# Mutations in a helical minibinder against a SnoaL-like polyketide cyclase

A single tryptophan stands out on the β-sheet that forms the binding site of this target, a bacterial SnoaL-like polyketide cyclase. It shares the surface with a phenylalanine, a methionine, several small aliphatic and polar side chains, and a scattering of charges. The structures and binding effects described here are model predictions, and experiments might show something different.

Target sequence: MSTPSPRADLDARTPEQVLDEHLRLSRTGTLDEDLVRNFSPDLVVLTGDGVHRGHAGMRDLAARLRRELPGMEFTYKATVVSGHMAFLEWSTTARNGARVDDGTDSYWIEGGRIVAQTIHYTVIPPQS

Starting binder sequence: MEELEDLFSERDIEWFLRLQEEFNRNPSAFSEKTRRIFSQQFRLFKKRIRDPELLARLERRVRR

The 64-residue binder lays its second and third helices across the sheet. Helix 2 covers target residues including Val44, Met85 and Trp108, while helix 3 reaches Leu46, Glu89, Thr104 and His120. Both helices, and the loop between them, meet target Phe87. All mutations are in the binder, and each design is made from the best design so far and compared with it.

## 1. Asp12Glu/Phe30Leu

Asp12Glu/Phe30Leu ranks far better than the starting design. In helix 2, Glu12 lies against target Val44 and forms a salt bridge with target Arg53, as the aspartate does. In the loop, Leu30 retains the phenylalanine's contacts with target Val80 and Phe87 and adds Glu89. Elsewhere, binder Phe8 reaches target Leu46 and binder Arg48 reaches target Val51, while binder Trp15 leaves Val44.

The longer acid may meet the arginine more comfortably, and leucine may fit the loop site better, but their contributions cannot be separated. Both mutations are carried forward.

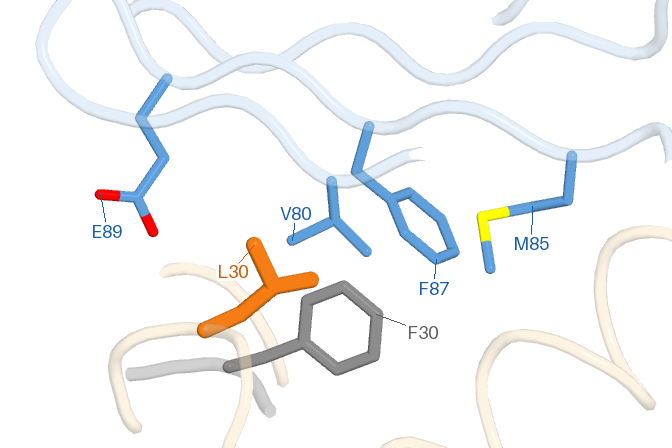
Phe30Leu near target Val80, Met85, Phe87 and Glu89, with the old side chain in gray, the new one in orange and target residues in blue. Only one of the repeated predictions is pictured each time, with dashes for its possible hydrogen bonds; a bond that most other predictions lack is treated as absent in the text.

## 2. Leu54Ile

Leu54Ile is expected to hurt and is set aside. Position 54 lies in helix 4, where neither side chain makes lasting contact with the target. Binder Trp15 regains target Val44, and binder Arg48 loses target Val51. A β-branched residue may suit the helix less well, but the contacts offer no clear explanation.

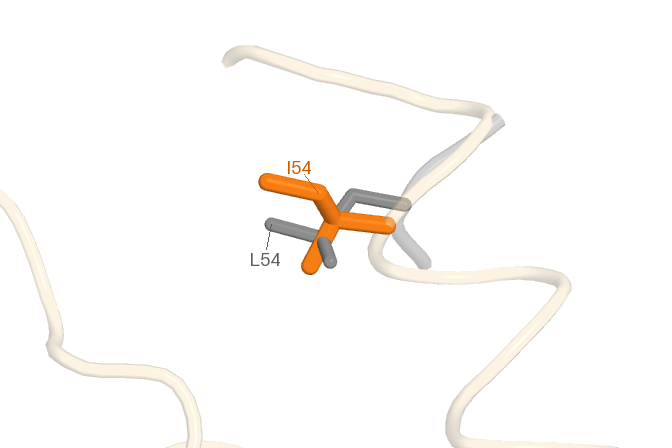
Leu54Ile, with no target residue near enough to be shown.

## 3. Phe23Leu

With Phe23Leu, the design ranks better. Both side chains rest on target Phe87 from helix 2. After the mutation, binder Glu22 also touches Phe87, while binder Leu19 loses target Trp108. An aromatic pairing thus appears unnecessary here, and the smaller leucine may let the helix settle around the target's ring. Leu23 joins Glu12 and Leu30 in the best design so far.

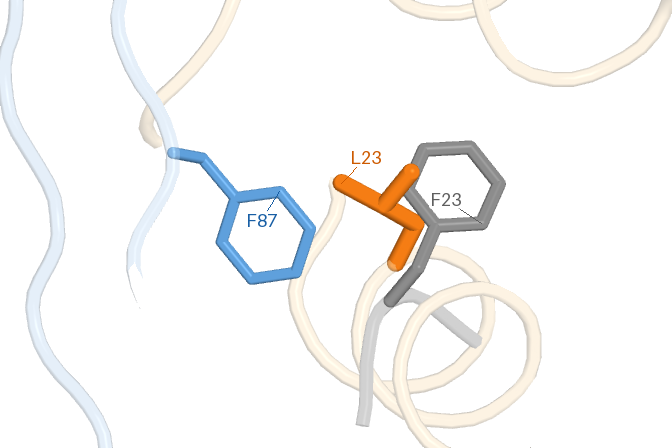
Phe23Leu beside target Phe87.

## 4. Thr34His

Thr34His ranks worse. Thr34, in helix 3, both touches target Glu89 and hydrogen-bonds to it. Histidine stays in contact with Glu89 but bonds instead to the backbone of target Gly103, and it also reaches target Thr104. Binder Lys33 gains contact with target Asp102. These additions apparently do not make up for a compact hydroxyl placed next to the carboxylate, and Thr34 is retained.

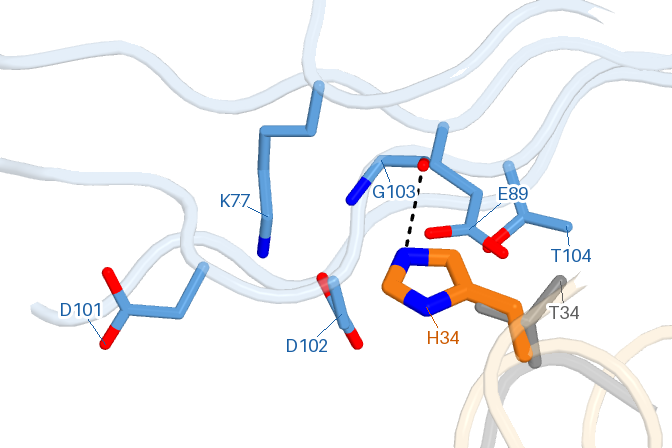
Thr34His among target residues including Glu89, Asp102, Gly103 and Thr104.

## 5. Asp6Gln/Gln41Thr

Asp6Gln/Gln41Thr leaves the ranking about the same. Position 6, in helix 1, has no persistent target partner before or after. In helix 3, Gln41 hydrogen-bonds to the backbone of target Ile119, whereas the shorter threonine leans on target Thr118. Binder Arg48 shifts from target Val51 to Gly50. The new packing may offset the lost bond, although the two mutations could also cancel each other. Neither is adopted.

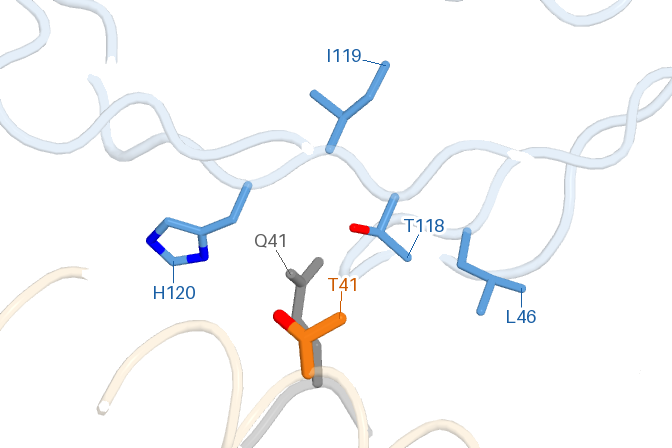
Gln41Thr with target Leu46, Thr118, Ile119 and His120.

## 6. Asp6Gln

On its own, Asp6Gln is expected neither to help nor to hurt. The glutamine, like the aspartate, makes no stable contact with the target, and the other contacts are unchanged. The negative charge at this position seems to matter little, and Asp6 stays.

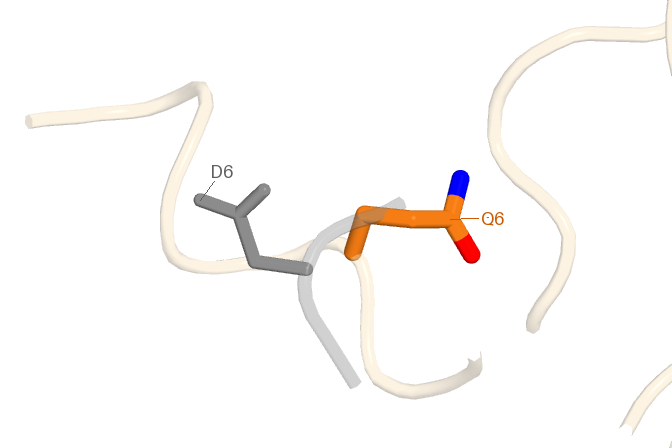
Asp6Gln, with no target residue within drawing distance.

## 7. Phe16Tyr

Phe16Tyr ranks far worse than the best design so far. From helix 2, Phe16 covers a largely nonpolar patch formed by target Val44, Leu46, Ala116 and Thr118. Tyrosine keeps these contacts and adds hydrogen bonds to the backbone of target Val44 and Gln117. Binder Trp15 gains Val44, but binder Leu19 and Arg48 lose target Phe87 and Val51, respectively.

Burying a hydroxyl means removing it from water and finding room for it. These costs may exceed what the new bonds return, so extra hydrogen bonds need not mean a better interface. Phe16 is kept.

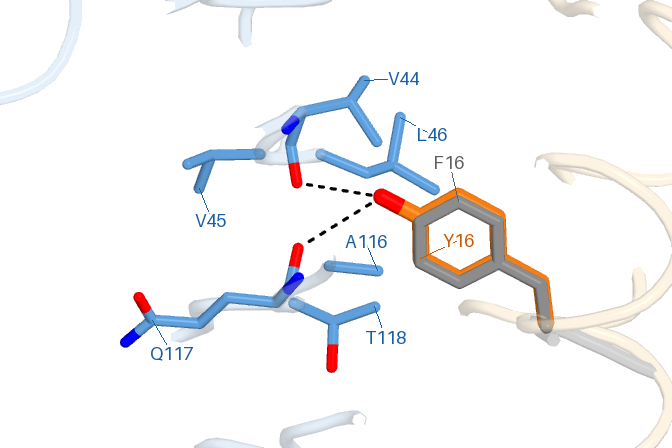
Phe16Tyr against target Val44, Val45, Leu46, Ala116, Gln117 and Thr118.

## 8. Gln41Thr

Gln41Thr alone ranks about level with the best design so far. Once again, the hydrogen bond to the backbone of target Ile119 gives way to contact with target Thr118. Together with design 6, this suggests that design 5 combines two neutral mutations, with no hidden cancellation. Gln41 remains.

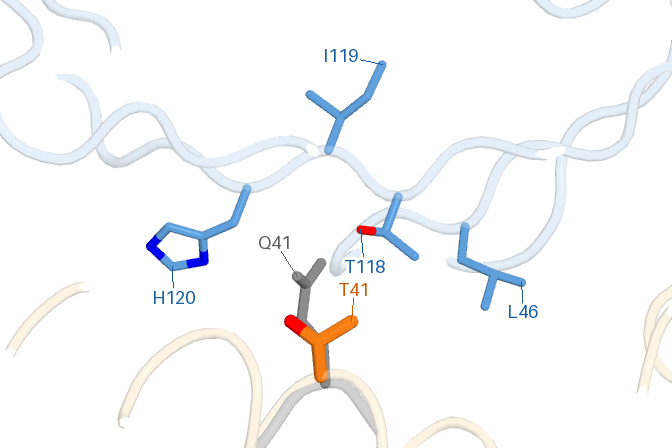
Gln41Thr near target Leu46, Thr118, Ile119 and His120.

## 9. Phe45Trp

Phe45Trp makes little difference to the ranking. Either ring lies against target Leu46 from helix 3. The larger indole finds no additional partner, and binder Arg48 loses target Val51. There appears to be room for more bulk here but no reward for it, and the mutation is not carried forward.

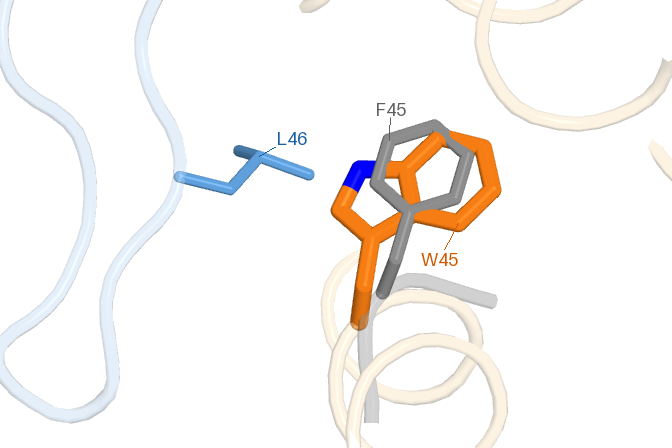
Phe45Trp next to target Leu46.

## 10. Glu12Lys

Glu12Lys is expected to hurt greatly. Lysine preserves the contact with target Val44 and hydrogen-bonds to the backbone of target Asp42, but the salt bridge with target Arg53 is gone. At target Val51, binder Leu7 gains contact and binder Arg48 loses it. The likely cause is the charge reversal, which replaces the arginine's acidic partner with another positive group. Glu12 is retained.

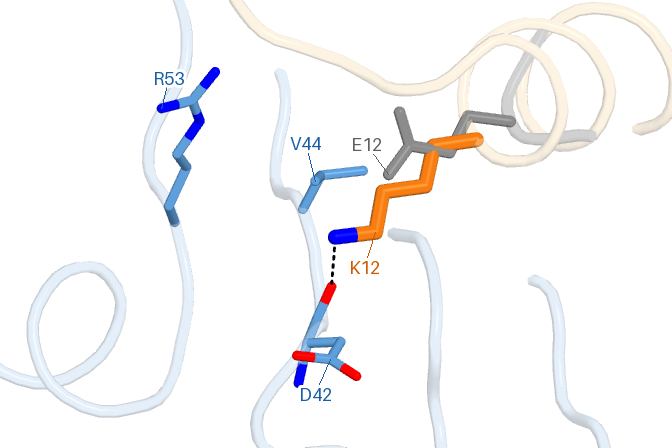
Glu12Lys with target Asp42, Val44 and Arg53.

## 11. Leu19Asn/Leu23Val

The design carrying Leu19Asn/Leu23Val ranks far worse. Leu19, in helix 2, spans target Met85, Phe87, Ser106 and Tyr107. Asparagine keeps the packing only at Met85 and forms a hydrogen bond to Ser106. One turn along the helix, Val23 still touches Phe87, while farther away binder Arg48 loses target Val51.

Reduced nonpolar coverage at position 19 is a plausible cause, but valine is also shorter than leucine and less favorable in a helix. Either mutation could contribute, and both are discarded.

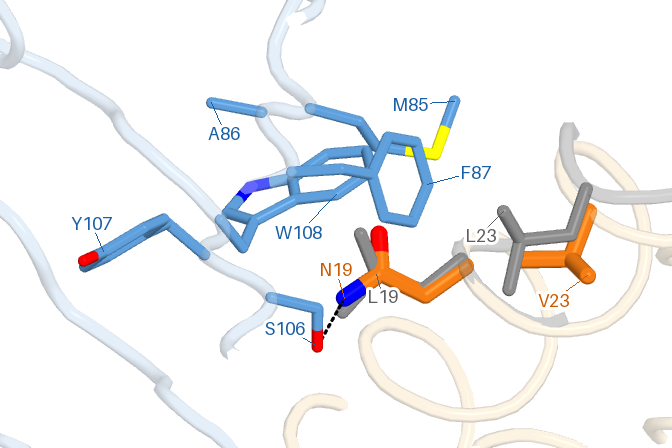
Leu19Asn/Leu23Val over target Met85, Ala86, Phe87, Ser106, Tyr107 and Trp108.

## 12. Trp15Phe/Leu19Phe

Trp15Phe/Leu19Phe, both in helix 2, ranks far worse. Phe15 meets the same target residues as the tryptophan, Trp108, Val115 and Ala116, with a smaller ring. Phe19 keeps target Met85, Ser106 and Tyr107 and extends to Trp108, Ala116 and Thr118, but leaves Phe87. Binder Leu23 also loses Phe87, and binder Phe8 and Arg48 lose target Leu46 and Val51, respectively.

The scattered losses suggest that moving bulk along this helix disturbs how it sits on the sheet. The effect cannot be assigned to one mutation, and neither is kept.

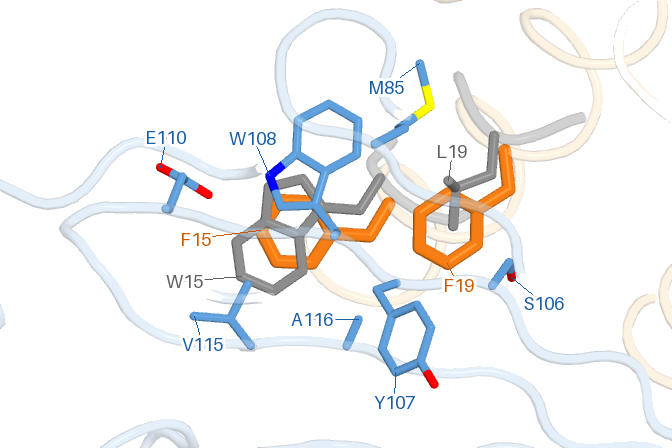
Trp15Phe/Leu19Phe with target residues including Met85, Ser106, Tyr107, Trp108, Val115 and Ala116.

## 13. Phe38Val/Gln41Ser

Phe38Val/Gln41Ser is expected to hurt. Phe38 extends from helix 3 onto target Phe87, Thr104, Asp105 and Ser106, whereas valine only grazes Thr104. Ser41 touches and hydrogen-bonds to target His120, replacing the glutamine's bond to the Ile119 backbone. Binder Leu19 and Glu22 both gain target Trp108, but Leu19 leaves Phe87 and Glu22 loses its hydrogen bond to target Ser82. Binder Phe8 also parts from target Leu46.

The space vacated by the ring probably matters, although the serine may share responsibility. The pair is dropped.

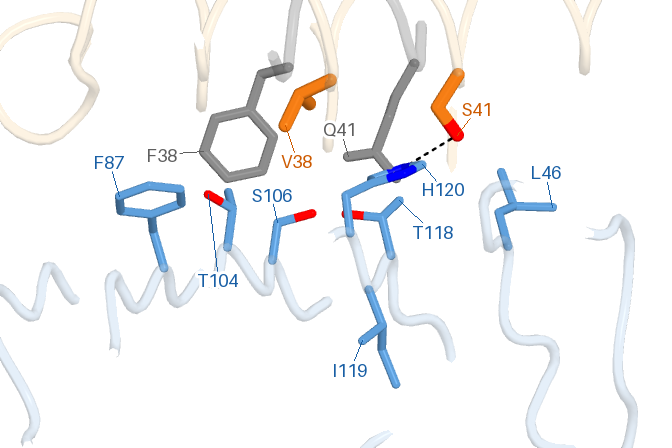
Phe38Val/Gln41Ser near target residues including Phe87, Thr104, Ser106, Ile119 and His120.

## 14. Phe38Lys/Gln41Thr

With Phe38Lys/Gln41Thr, the design ranks worse. Lys38 runs along target Thr104 and hydrogen-bonds to its backbone and to target Thr118, but lacks the ring's contacts with Phe87, Asp105 and Ser106. Thr41 touches target Leu46, Thr118 and His120 and bonds to the histidine. Binder Leu19 and Glu22 trade target Phe87 for Trp108, and Glu22 loses its bond to target Ser82, while binder Trp15 gains one to target Glu110.

Because Gln41Thr alone is neutral, the lysine is the likelier cause, its polar contacts apparently a poor substitute for broad nonpolar packing. Neither mutation is adopted.

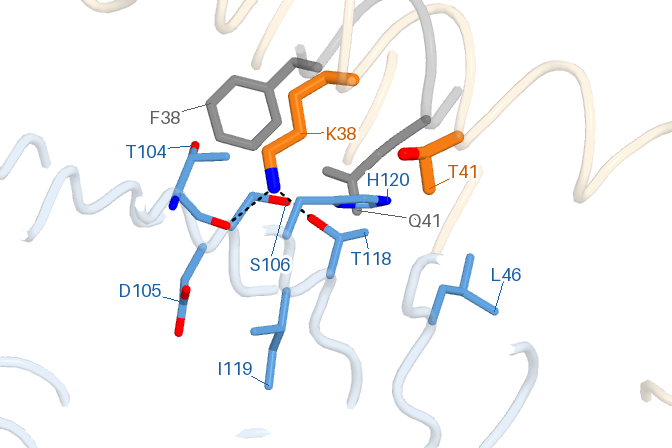
Phe38Lys/Gln41Thr with target residues including Leu46, Thr104, Thr118 and His120.

## 15. Glu12Arg

Glu12Arg ranks far worse. Like lysine, arginine touches target Val44 and bonds to the backbone of target Asp42. The salt bridge is lost, and the new positive charge sits close to target Arg53. Binder Trp15 also loses target Ala116, and binder Leu30 loses target Glu89. The agreement between the two basic residues points to a preference for negative charge here, and Glu12 stays.

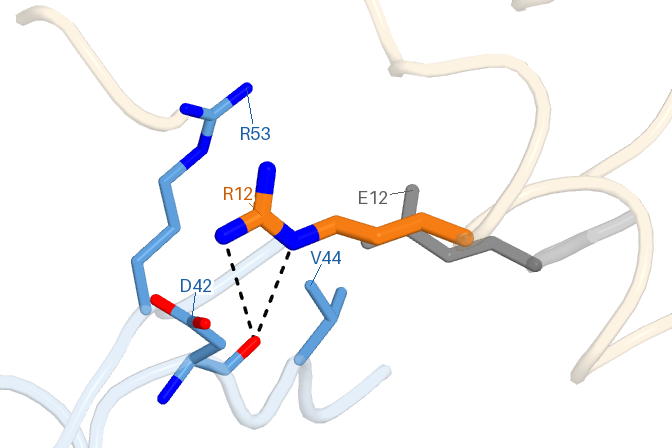
Glu12Arg beside target Asp42, Val44 and Arg53.

## 16. Phe38Ile

Phe38Ile is expected to hurt. Isoleucine holds on to target Phe87 and Thr104 but does not reach Asp105 or Ser106, and binder Leu19 gains target Trp108. This single mutation suggests that hydrophobicity alone is insufficient at position 38. A broad, flat ring seems to cover the sheet better, consistent with the valine and lysine designs. Phe38 is retained.

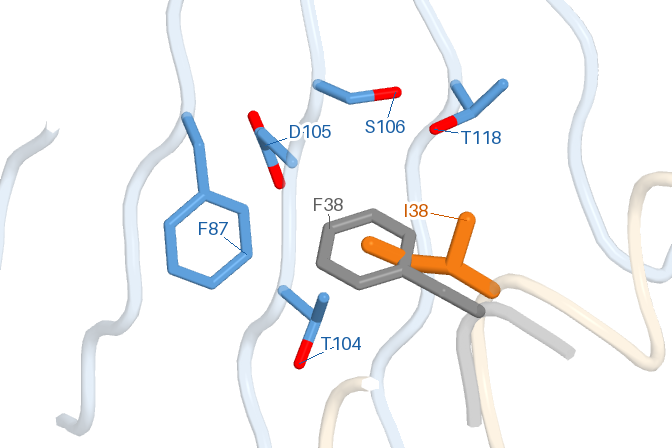
Phe38Ile over target Phe87, Thr104, Asp105, Ser106 and Thr118.

## 17. Trp15Phe/Leu30Val

Trp15Phe/Leu30Val ranks far worse and is not kept. Phe15 again preserves the contacts with target Trp108, Val115 and Ala116. In the loop, Val30 still touches target Phe87 but falls short of Val80 and Glu89. Binder Leu19 loses Phe87, and binder Arg48 loses target Val51.

Both designs containing Trp15Phe fare very poorly, which hints that the larger indole surface matters. That mutation is never made alone, however, and the shorter loop residue could also account for this result.

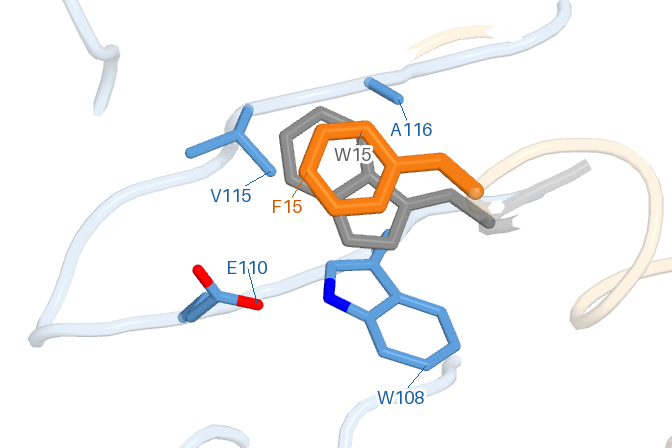
Trp15Phe with target Trp108, Glu110, Val115 and Ala116.

## The resulting binder

The best design overall is design 3, which carries Asp12Glu/Phe23Leu/Phe30Leu and ranks far better than the starting binder. Its interface is predicted with confidence.

Final binder sequence: MEELEDLFSEREIEWFLRLQEELNRNPSALSEKTRRIFSQQFRLFKKRIRDPELLARLERRVRR

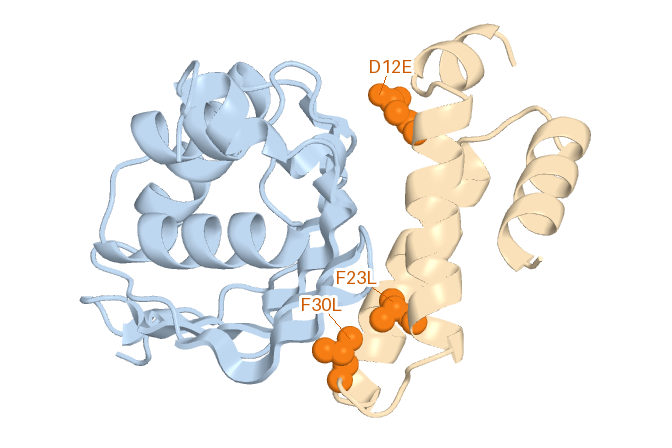
The whole final complex, with the target in pale blue, the binder in pale orange and the side chains that differ from the start as orange spheres.

## What this target wants from a binder

The predictions favor closely fitted nonpolar side chains across the sheet. Binder Phe16 covers the patch around target Val44 and Ala116, and binder Phe38 covers target Phe87 and Thr104 through Ser106. Against Phe87, leucine is preferred to phenylalanine at binder position 23. The favored design also has Trp15 on target Trp108, Leu19 across target Met85 and Phe87, and Leu30 on target Val80 and Phe87, although the evidence for these three comes only from paired mutations.

Around this core, the predictions favor an acid at binder position 12, paired with target Arg53, and threonine at position 34, hydrogen-bonded to target Glu89. Binder positions 6, 41 and 45 accept glutamine, threonine and tryptophan, respectively, with little change.

The changes expected to hurt are a positive charge at position 12, a ring hydroxyl at 16, histidine at 34, loss of the ring at 38 and, away from the interface, isoleucine at 54. Several lower-ranked designs gain hydrogen bonds, so the predictions favor preserving the nonpolar fit and the salt bridge over adding polar contacts at their expense.